The target is corrinoid adenosyltransferase from the Parcubacteria group.

Target sequence: MKYYTAKGDAGTTKLFACPEGTRLSKGEGIFEVLGEVDELNSFVGLCRALVERDVHTTLSQKDRRNLAVTLQSIQEDLFSVQSILAGSPKPFGKAKVTKMEKKIHQFSEVFQKVDSFVIPGATVLGGFLDVARTVSRRVEREYVRECDAHPRQHDSPVVRAYLNRLSSLLYVLARVANHADGGTEQAPTYR

Starting binder: SLEEEAKELAEKVIERLGIKSPEAAEEFREENADDIAYMLKLEKKDGASEEEQLNEASTFIRASQ

Folding the sequences together gives this model.
């Protein structure tokens, strides 16, 4: 089953083929990254479920489907990233990054751009998309830290680029969701 | 089956978008088949016609250009 496989759950056993102290320490850092990618995928999935259950009455069926397909595509990509990190190569080429860049452009042109910070939470869906965005930024930091600390393991220039773009896509999707659901976004007053 | 219908829809999108090179068509299938299949699943749940399915998939993919 795609979301339940013994191979996915056993990704840690592949990293512990030899019980050495160095490998154990390295395995601990990679386990944190894998867990964070799993957390991110779960939040993206929550957002997708909200979109698909028609909880946002101002979204057209077309807009709901477009958002759902985009979020589902991210979830599939995150499973591939997890497999690469766990040492099971999956196809993950530059086209994944290019496709994401085009999605960022597409969605950023549909709704009003914001040049300042905005207070998250104008809508439920937008709020969860902003949570997913912040989690994605943590995932990127931890992935880069792990790859820098253990050169020649798990590192992929394509995965680095993908994770870098993902927070931008989630940011734009949160703005799209807030606008489409009638949310009013406000800048902080610092008062 | 839904898988077979999704492949047929992908071929119609390829034709609609004017993708004529066999190499470009295969690249299109590799990049977009999963998205098209997922969109078709949602469209069928919503009761979309075959014409709407083709129009929306084509528009979605073209917008991702």
């Amino acid at each position: 089953m795609k979301y339940y496989t013994a191979k996915g759950d056993a990704g840690t056993t592949k990293l512990f083929a030899c019980p050495e102290g160095t490998r154990l320490s390295k395995g601990e850092g990679i386990f944190e990254v894998l867990g964070e990618v799993d957390e991110l995928n779960s939040f993206v999935g929550l957002c997708r479920a909200l979109v698909e259950r028609d909880v946002h009455t101002t979204l057209s069926q077309k807009d709901r489907r477009n958002l759902a397909v985009t979020l589902q595509s991210i979830q599939e990509d995150l499973f591939s990233v997890q497999s690469i990190l766990a040492g099971s190569p999956k196809p993950f080429g530059k086209a994944k990054v290019t496709k994401m860049e085009k999605k960022i452009h597409q969605f950023s042109e549909v709704f009003q751009k914001v040049d300042s910070f905005v207070i998250p939470g104008a809508t439920v869906l937008g709020g969860f998309l902003d949570v997913a965005r912040t989690v994605s930024r943590r995932v990127e930091r931890e992935y880069v830290r792990e790859c820098d600390a253990h050169p020649r393991q798990h590192d992929s220039p394509v995965v680095r680029a993908y994770l870098n773009r993902l927070s931008s896509l989630l940011y734009v999707l949160a703005r799209v969701a807030n606008h489409a659901d009638g949310g009013t976004e406000q800048a902080p007053t610092y008062r | 089956s839904l898988e077979e219908e999704a492949k047929e829809l992908a071929e119609k999108v390829i034709e609609r978008l004017g993708i004529k090179s066999p190499e470009a068509a295969e690249e299109f299938r590799e990049e977009n088949a999963d998205d098209i299949a997922y969109m078709l699943k949602l469209e069928k749940k919503d009761g979309a016609s075959e014409e709407e399915q083709l129009n929306e998939a084509s528009t979605f993919i073209r917008a991702s250009q």

All structures and binding outcomes here come from computed predictions of the interface, not from measurements.

## Mutant 1

What does D35G+Y38F+E56Q+S64K do to the starting binder? It is predicted to impair binding severely. In the parent sequence, Asp35 and Glu56 form salt bridges with the target's Lys99 and Arg65, while Tyr38 hydrogen-bonds to target Arg48 and Glu52, and Ser64 to target Lys103. The mutations remove the groups responsible, but the mutant cannot be placed reliably, and no single loss can be blamed.

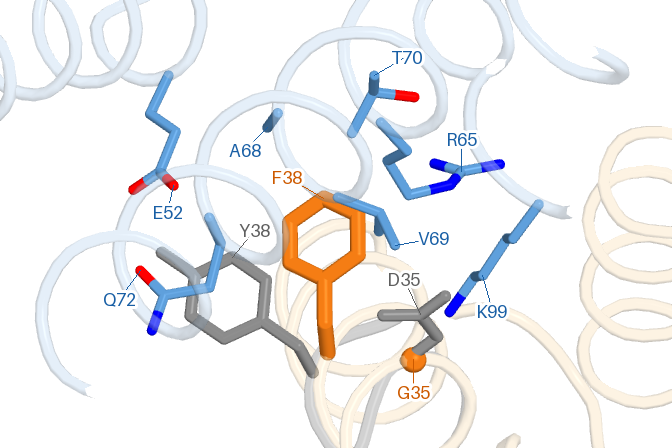
Y38F and D35G, overlaid on the parent pose near target Glu52, Val69 and Lys99, with old side chains gray, new ones orange and target residues blue. Dashes in these pictures mark polar contacts in a single prediction; the text goes by what most predictions agree on, which may be fewer bonds.

## Mutant 2

How does E31K fare? This charge reversal in helix 2 is predicted to impair binding greatly, leaving no dependable pose. The binder's Glu31 rests against target Ala95, and its backbone hydrogen-bonds to target Lys99. Lysine could keep a backbone bond, so repulsion from Lys99 is a likelier explanation.

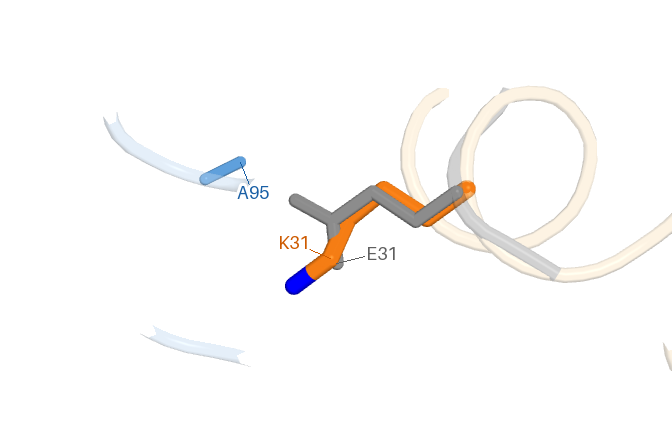
E31K beside target Ala95.

## Mutant 3

What follows from D35E+L42I+S64V? Binding is predicted to be strongly impaired. The binder's longer Glu35 bridges to target Lys103 as well as Lys99. However, Ile42 loses leucine's contact with target Glu52, Val64 cannot hydrogen-bond to Lys103, and binder Asp46 gives up its salt bridge with target Arg65 as Glu43 gains one. These losses may outweigh the gains.

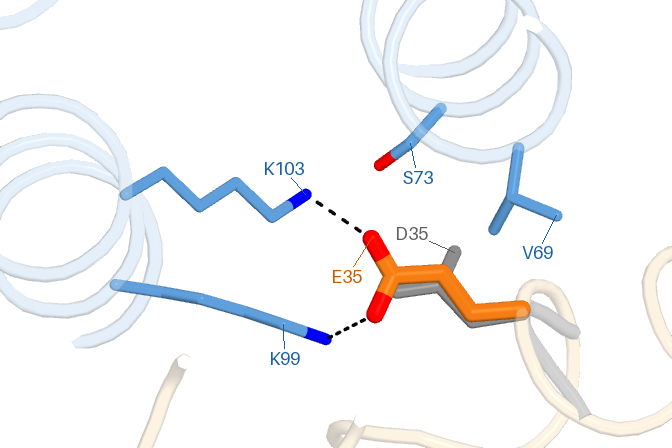
D35E with target Val69, Ser73, Lys99 and Lys103.

## Mutant 4

What about M39Y+D46W+T59K? A large impairment of binding is predicted, and the mutant's placement is uncertain. Bulky rings replace the binder's Met39, which lies against target Val69, and Asp46, which pairs with target Arg65. Lys59 also brings positive charge near target Lys62. Crowding, the lost salt bridge or repulsion could each contribute.

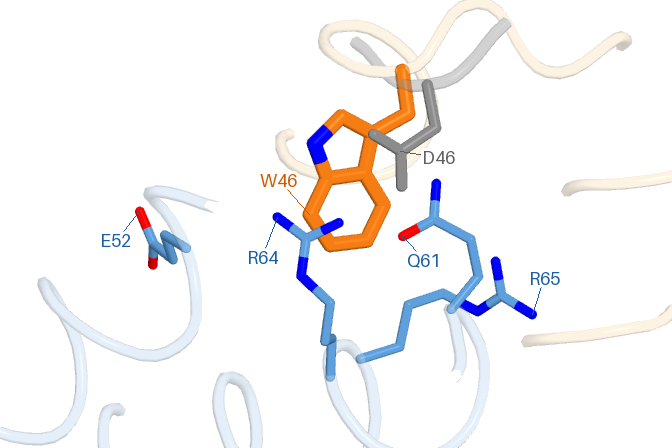
D46W near target Gln61, Arg64 and Arg65.

## Mutant 5

How does M39I+D46H+Q65S compare with the parent sequence? It too is predicted to impair binding sharply, with no trustworthy pose. The binder's Gln65 only grazes target Lys102, so suspicion falls on helix 2: branched isoleucine may fit target Val69 less well than methionine, and histidine lacks aspartate's negative charge for target Arg65.

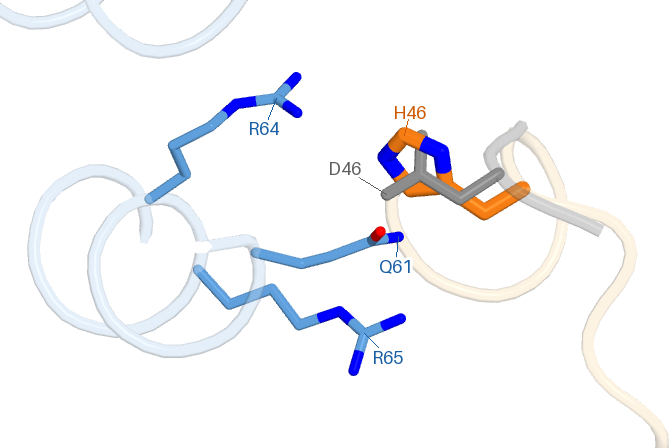
D46H near target Gln61, Arg64 and Arg65.

## Mutant 6

What happens with L42V alone? The mutation is predicted to impair binding drastically, and no reliable complex emerges. The binder's Leu42 leans on target Glu52 and Arg65, whose carbon stems can offer nonpolar surface. Valine is shorter and branches nearer the backbone, so it probably fills this space poorly and may weaken the helix.

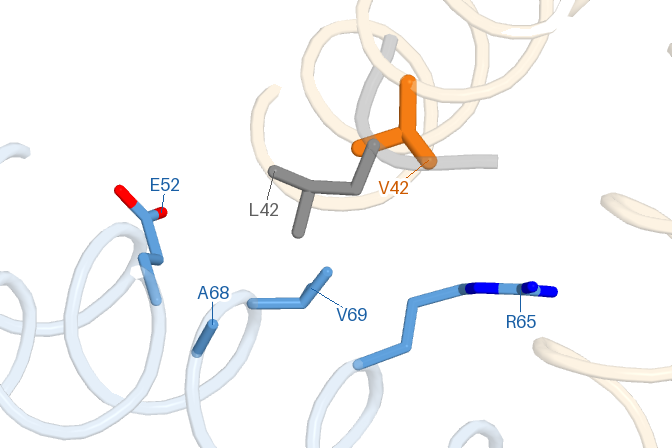
L42V among target Glu52, Arg65, Ala68 and Val69.

## Mutant 7

Where does D35Q+L42N+E43D+E56Q lead? To a severe predicted impairment of binding, without a settled pose. The binder loses the charges that pair with target Lys99 and Arg65, its nonpolar Leu42 turns polar, and its Glu43 is shortened beside Arg65. Amides resemble acids in shape but cannot form salt bridges, which may be part of the cost.

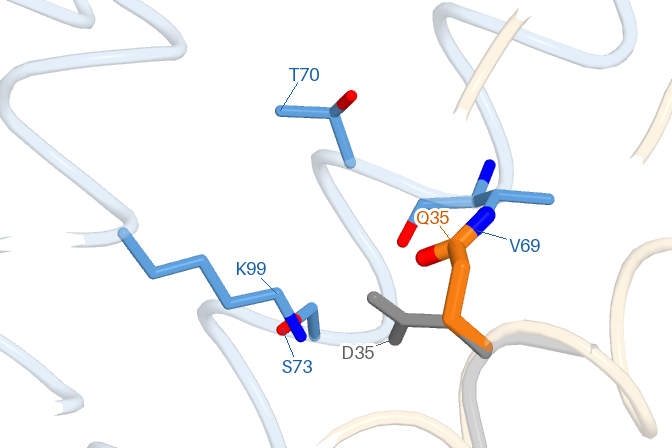
D35Q, overlaid on the parent pose, near target Val69, Ser73 and Lys99.

## Mutant 8

What is the effect of A63Q? Predicted binding is essentially unchanged, so the parent sequence stays. Alanine in the binder's terminal loop touches target Gln106; glutamine keeps that contact and adds a hydrogen bond. The bond may merely replace one that each amide would otherwise make with water.

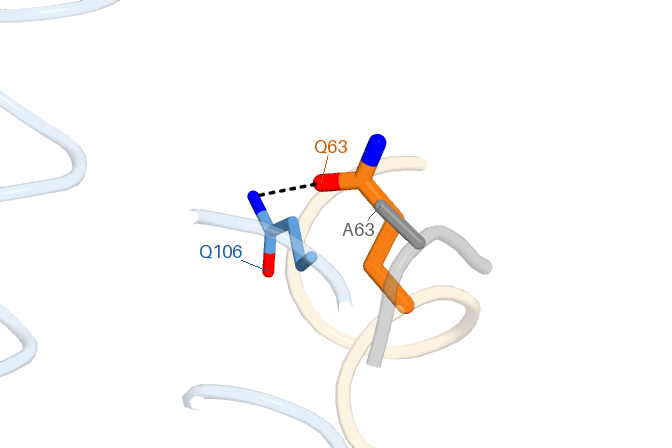
A63Q beside target Gln106.

## Mutant 9

What comes of Y38E+E43Y+E56G+Q65M? These mutations are predicted to impair binding heavily, and their new contacts cannot be determined. The binder's Glu38 would put an acid near target Glu52, while Tyr43 and Gly56 remove acids beside target Arg65. Glycine may also loosen helix 3.

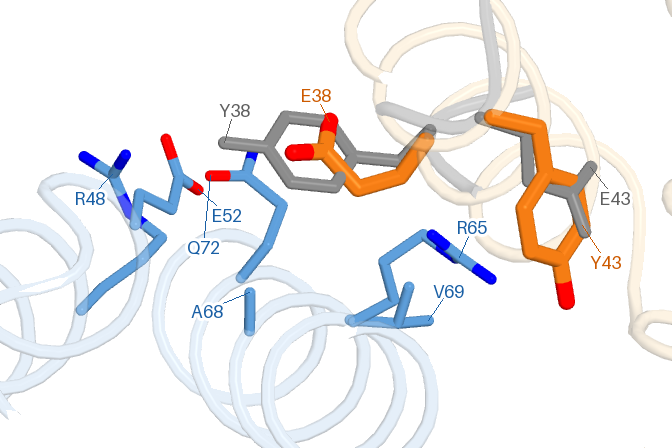
Y38E and E43Y, overlaid on the parent pose, near target Arg48, Glu52 and Arg65.

## Mutant 10

How does E27M+A48L+T59E+A63G perform? It is predicted to improve binding and becomes the parent sequence. The binder's Leu48 reaches from a loop to target Arg65, where alanine made no lasting contact, and Glu59 turns a glancing touch with target Lys62 into a salt bridge. Met27 stays off the interface, and Gly63 only brushes the target. Leu48 and Glu59 are plausible contributors, though neither is introduced alone.

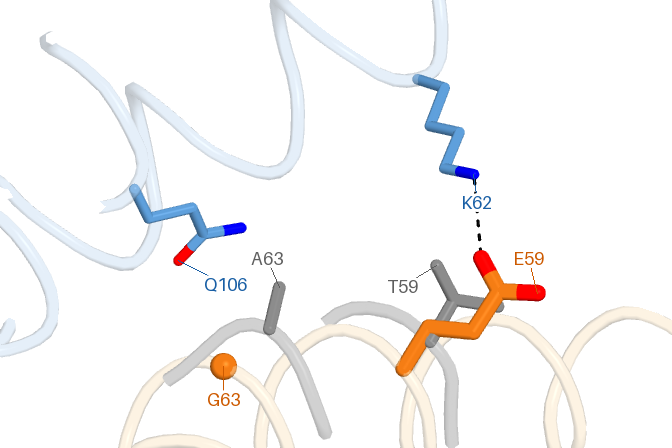
A63G and T59E with target Lys62 and Gln106.

## Mutant 11

What does L48D do to the new parent sequence? It is predicted to impair binding substantially. The binder's Asp48 forms a salt bridge with target Arg65 in place of leucine's nonpolar contact. Arg65 already pairs with binder Asp46 and Glu56, so covering it is probably worth more than crowding in another acid.

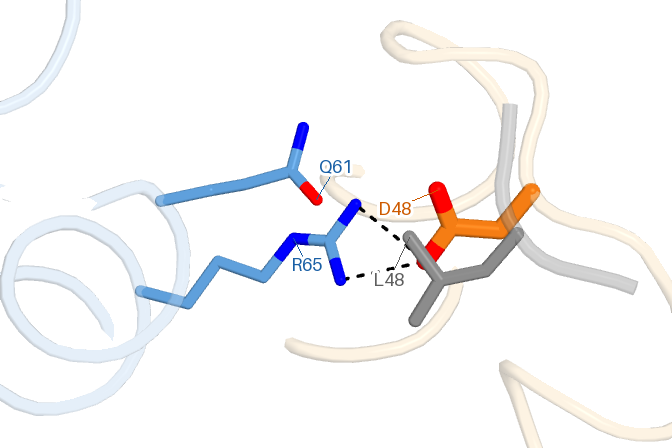
L48D near target Gln61 and Arg65.

## Mutant 12

What results from Y38R+G63S+Q65L? Little change in binding is predicted, and the mutations are not kept. The binder's Arg38 touches target Val69 and Gln72 but loses tyrosine's hydrogen bonds. Ser63 gains one to target Gln106, and Leu65 keeps a backbone bond to target Lys102. Either Tyr38's bonds matter little or the other changes compensate.

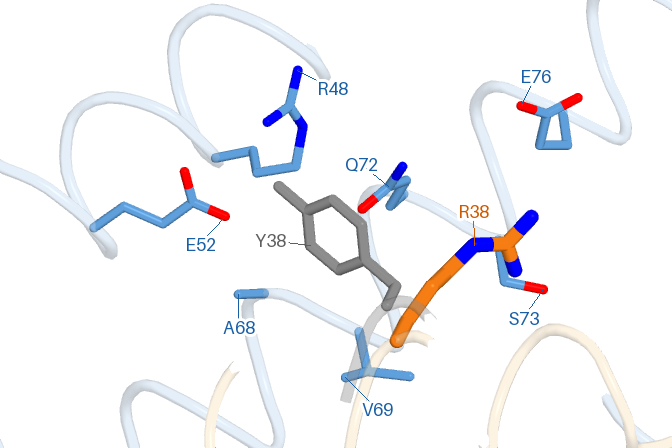
Y38R near target Arg48, Glu52, Val69 and Gln72.

## Mutant 13

And Y38F+E56K+Q65R? Here the prediction is badly impaired binding, with no credible pose. Phenylalanine lacks the binder tyrosine's hydroxyl, Lys56 puts positive charge where an acid paired with target Arg65, and Arg65 of the binder adds more near target Lys102. Since mutant 12 tolerates losing tyrosine's bonds, repulsion seems the likelier cause.

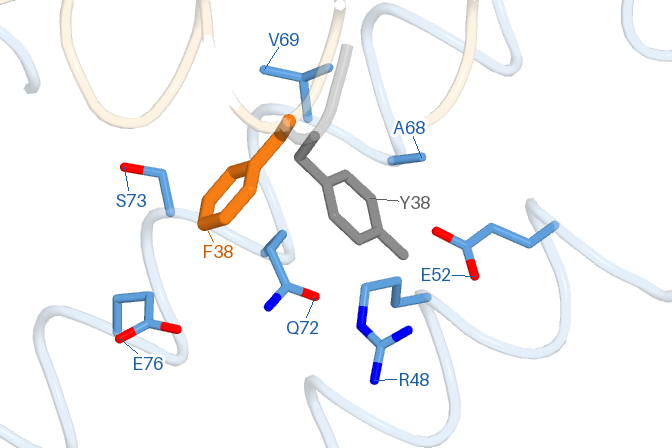
Y38F near target Arg48, Glu52, Val69 and Gln72.

## Mutant 14

What does N55K bring? This helix 3 mutation is predicted to improve binding and joins the parent sequence. Neither side chain makes a persistent target contact, although binder Met39 now meets target Arg65 and binder Asp46 meets target Gln61. The contacts do not clearly explain the gain; lysine may simply suit a helix better than asparagine.

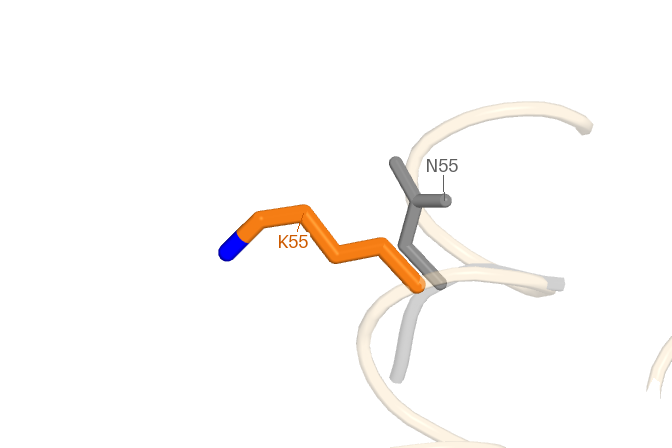
N55K, with no target residue close enough to draw.

## Mutant 15

How does M39S+F60L+I61V turn out? It is predicted to impair binding. The binder's Met39 spans target Arg65, Asn66 and Val69, whereas serine only skims Val69. Leu60 keeps Val69 but loses phenylalanine's contacts with target Asn66 and Lys103, and position 61 stays off the interface. The smaller side chains probably leave this patch underfilled.

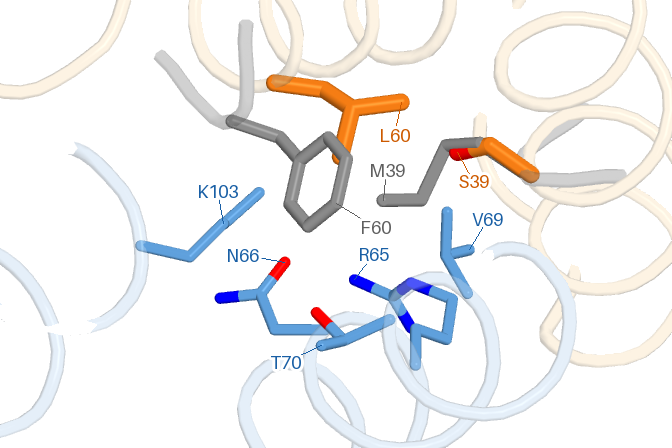
F60L and M39S near target Arg65, Asn66, Val69 and Lys103.

## Mutant 16

What changes with Y38Q+E43M+Q65L? Binding is predicted to improve, and the mutations are kept. The binder's Gln38 retains only the contact with target Val69, and Met43, like glutamate, hardly reaches target Arg65. Leu65 now nestles against target Gln106 and Phe107, while the backbones of binder Glu59, Phe60 and Gly63 hydrogen-bond to Gln106. Anchoring the tail may explain the gain, but Q65L also appears in mutant 12 without these Leu65 contacts, so it cannot take sole credit.

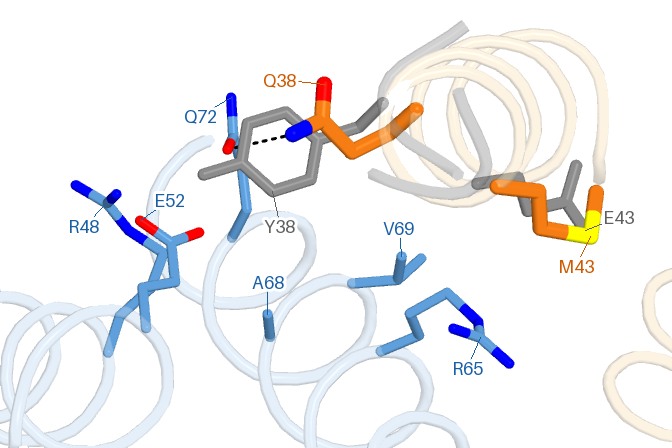
Y38Q and E43M near target Glu52, Arg65 and Val69.

## What the predictions favor

Mutant 16 is the best design, predicted to bind far better than the start through a confidently modelled interface. It carries E27M+Y38Q+E43M+A48L+N55K+T59E+A63G+Q65L.

Final binder: SLEEEAKELAEKVIERLGIKSPEAAEMFREENADDIAQMLKLMKKDGLSEEEQLKEASEFIRGSL

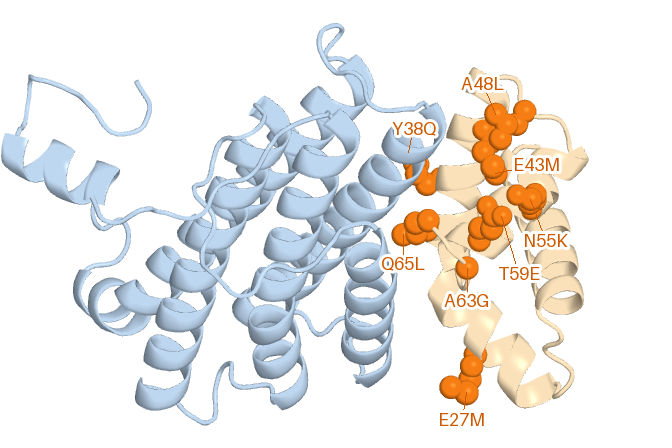
The final complex, with the target pale blue, the binder pale orange and side chains that differ from the start as orange spheres.

The predictions favor nonpolar cover over the target's Arg65 and Val69, supplied by the binder's Met39, Leu42, Leu48 and Phe60. Single mutations support both leucines; the case for Met39 and Phe60 rests on combined changes.

Around that patch, they favor acids facing the target's positive charges: binder Glu31 and Asp35 near Lys99, Asp46 and Glu56 at Arg65, and Glu59 at Lys62. Of these, only Glu31 is tested alone. The binder's tail adds Leu65 against target Gln106 and Phe107, and Lys55 helps without direct contact. Binder positions 38, 43 and 63 allow some variety.

The changes to avoid are neutralizing or reversing those acids, shrinking the nonpolar side chains, and trading the cover on target Arg65 for another salt bridge.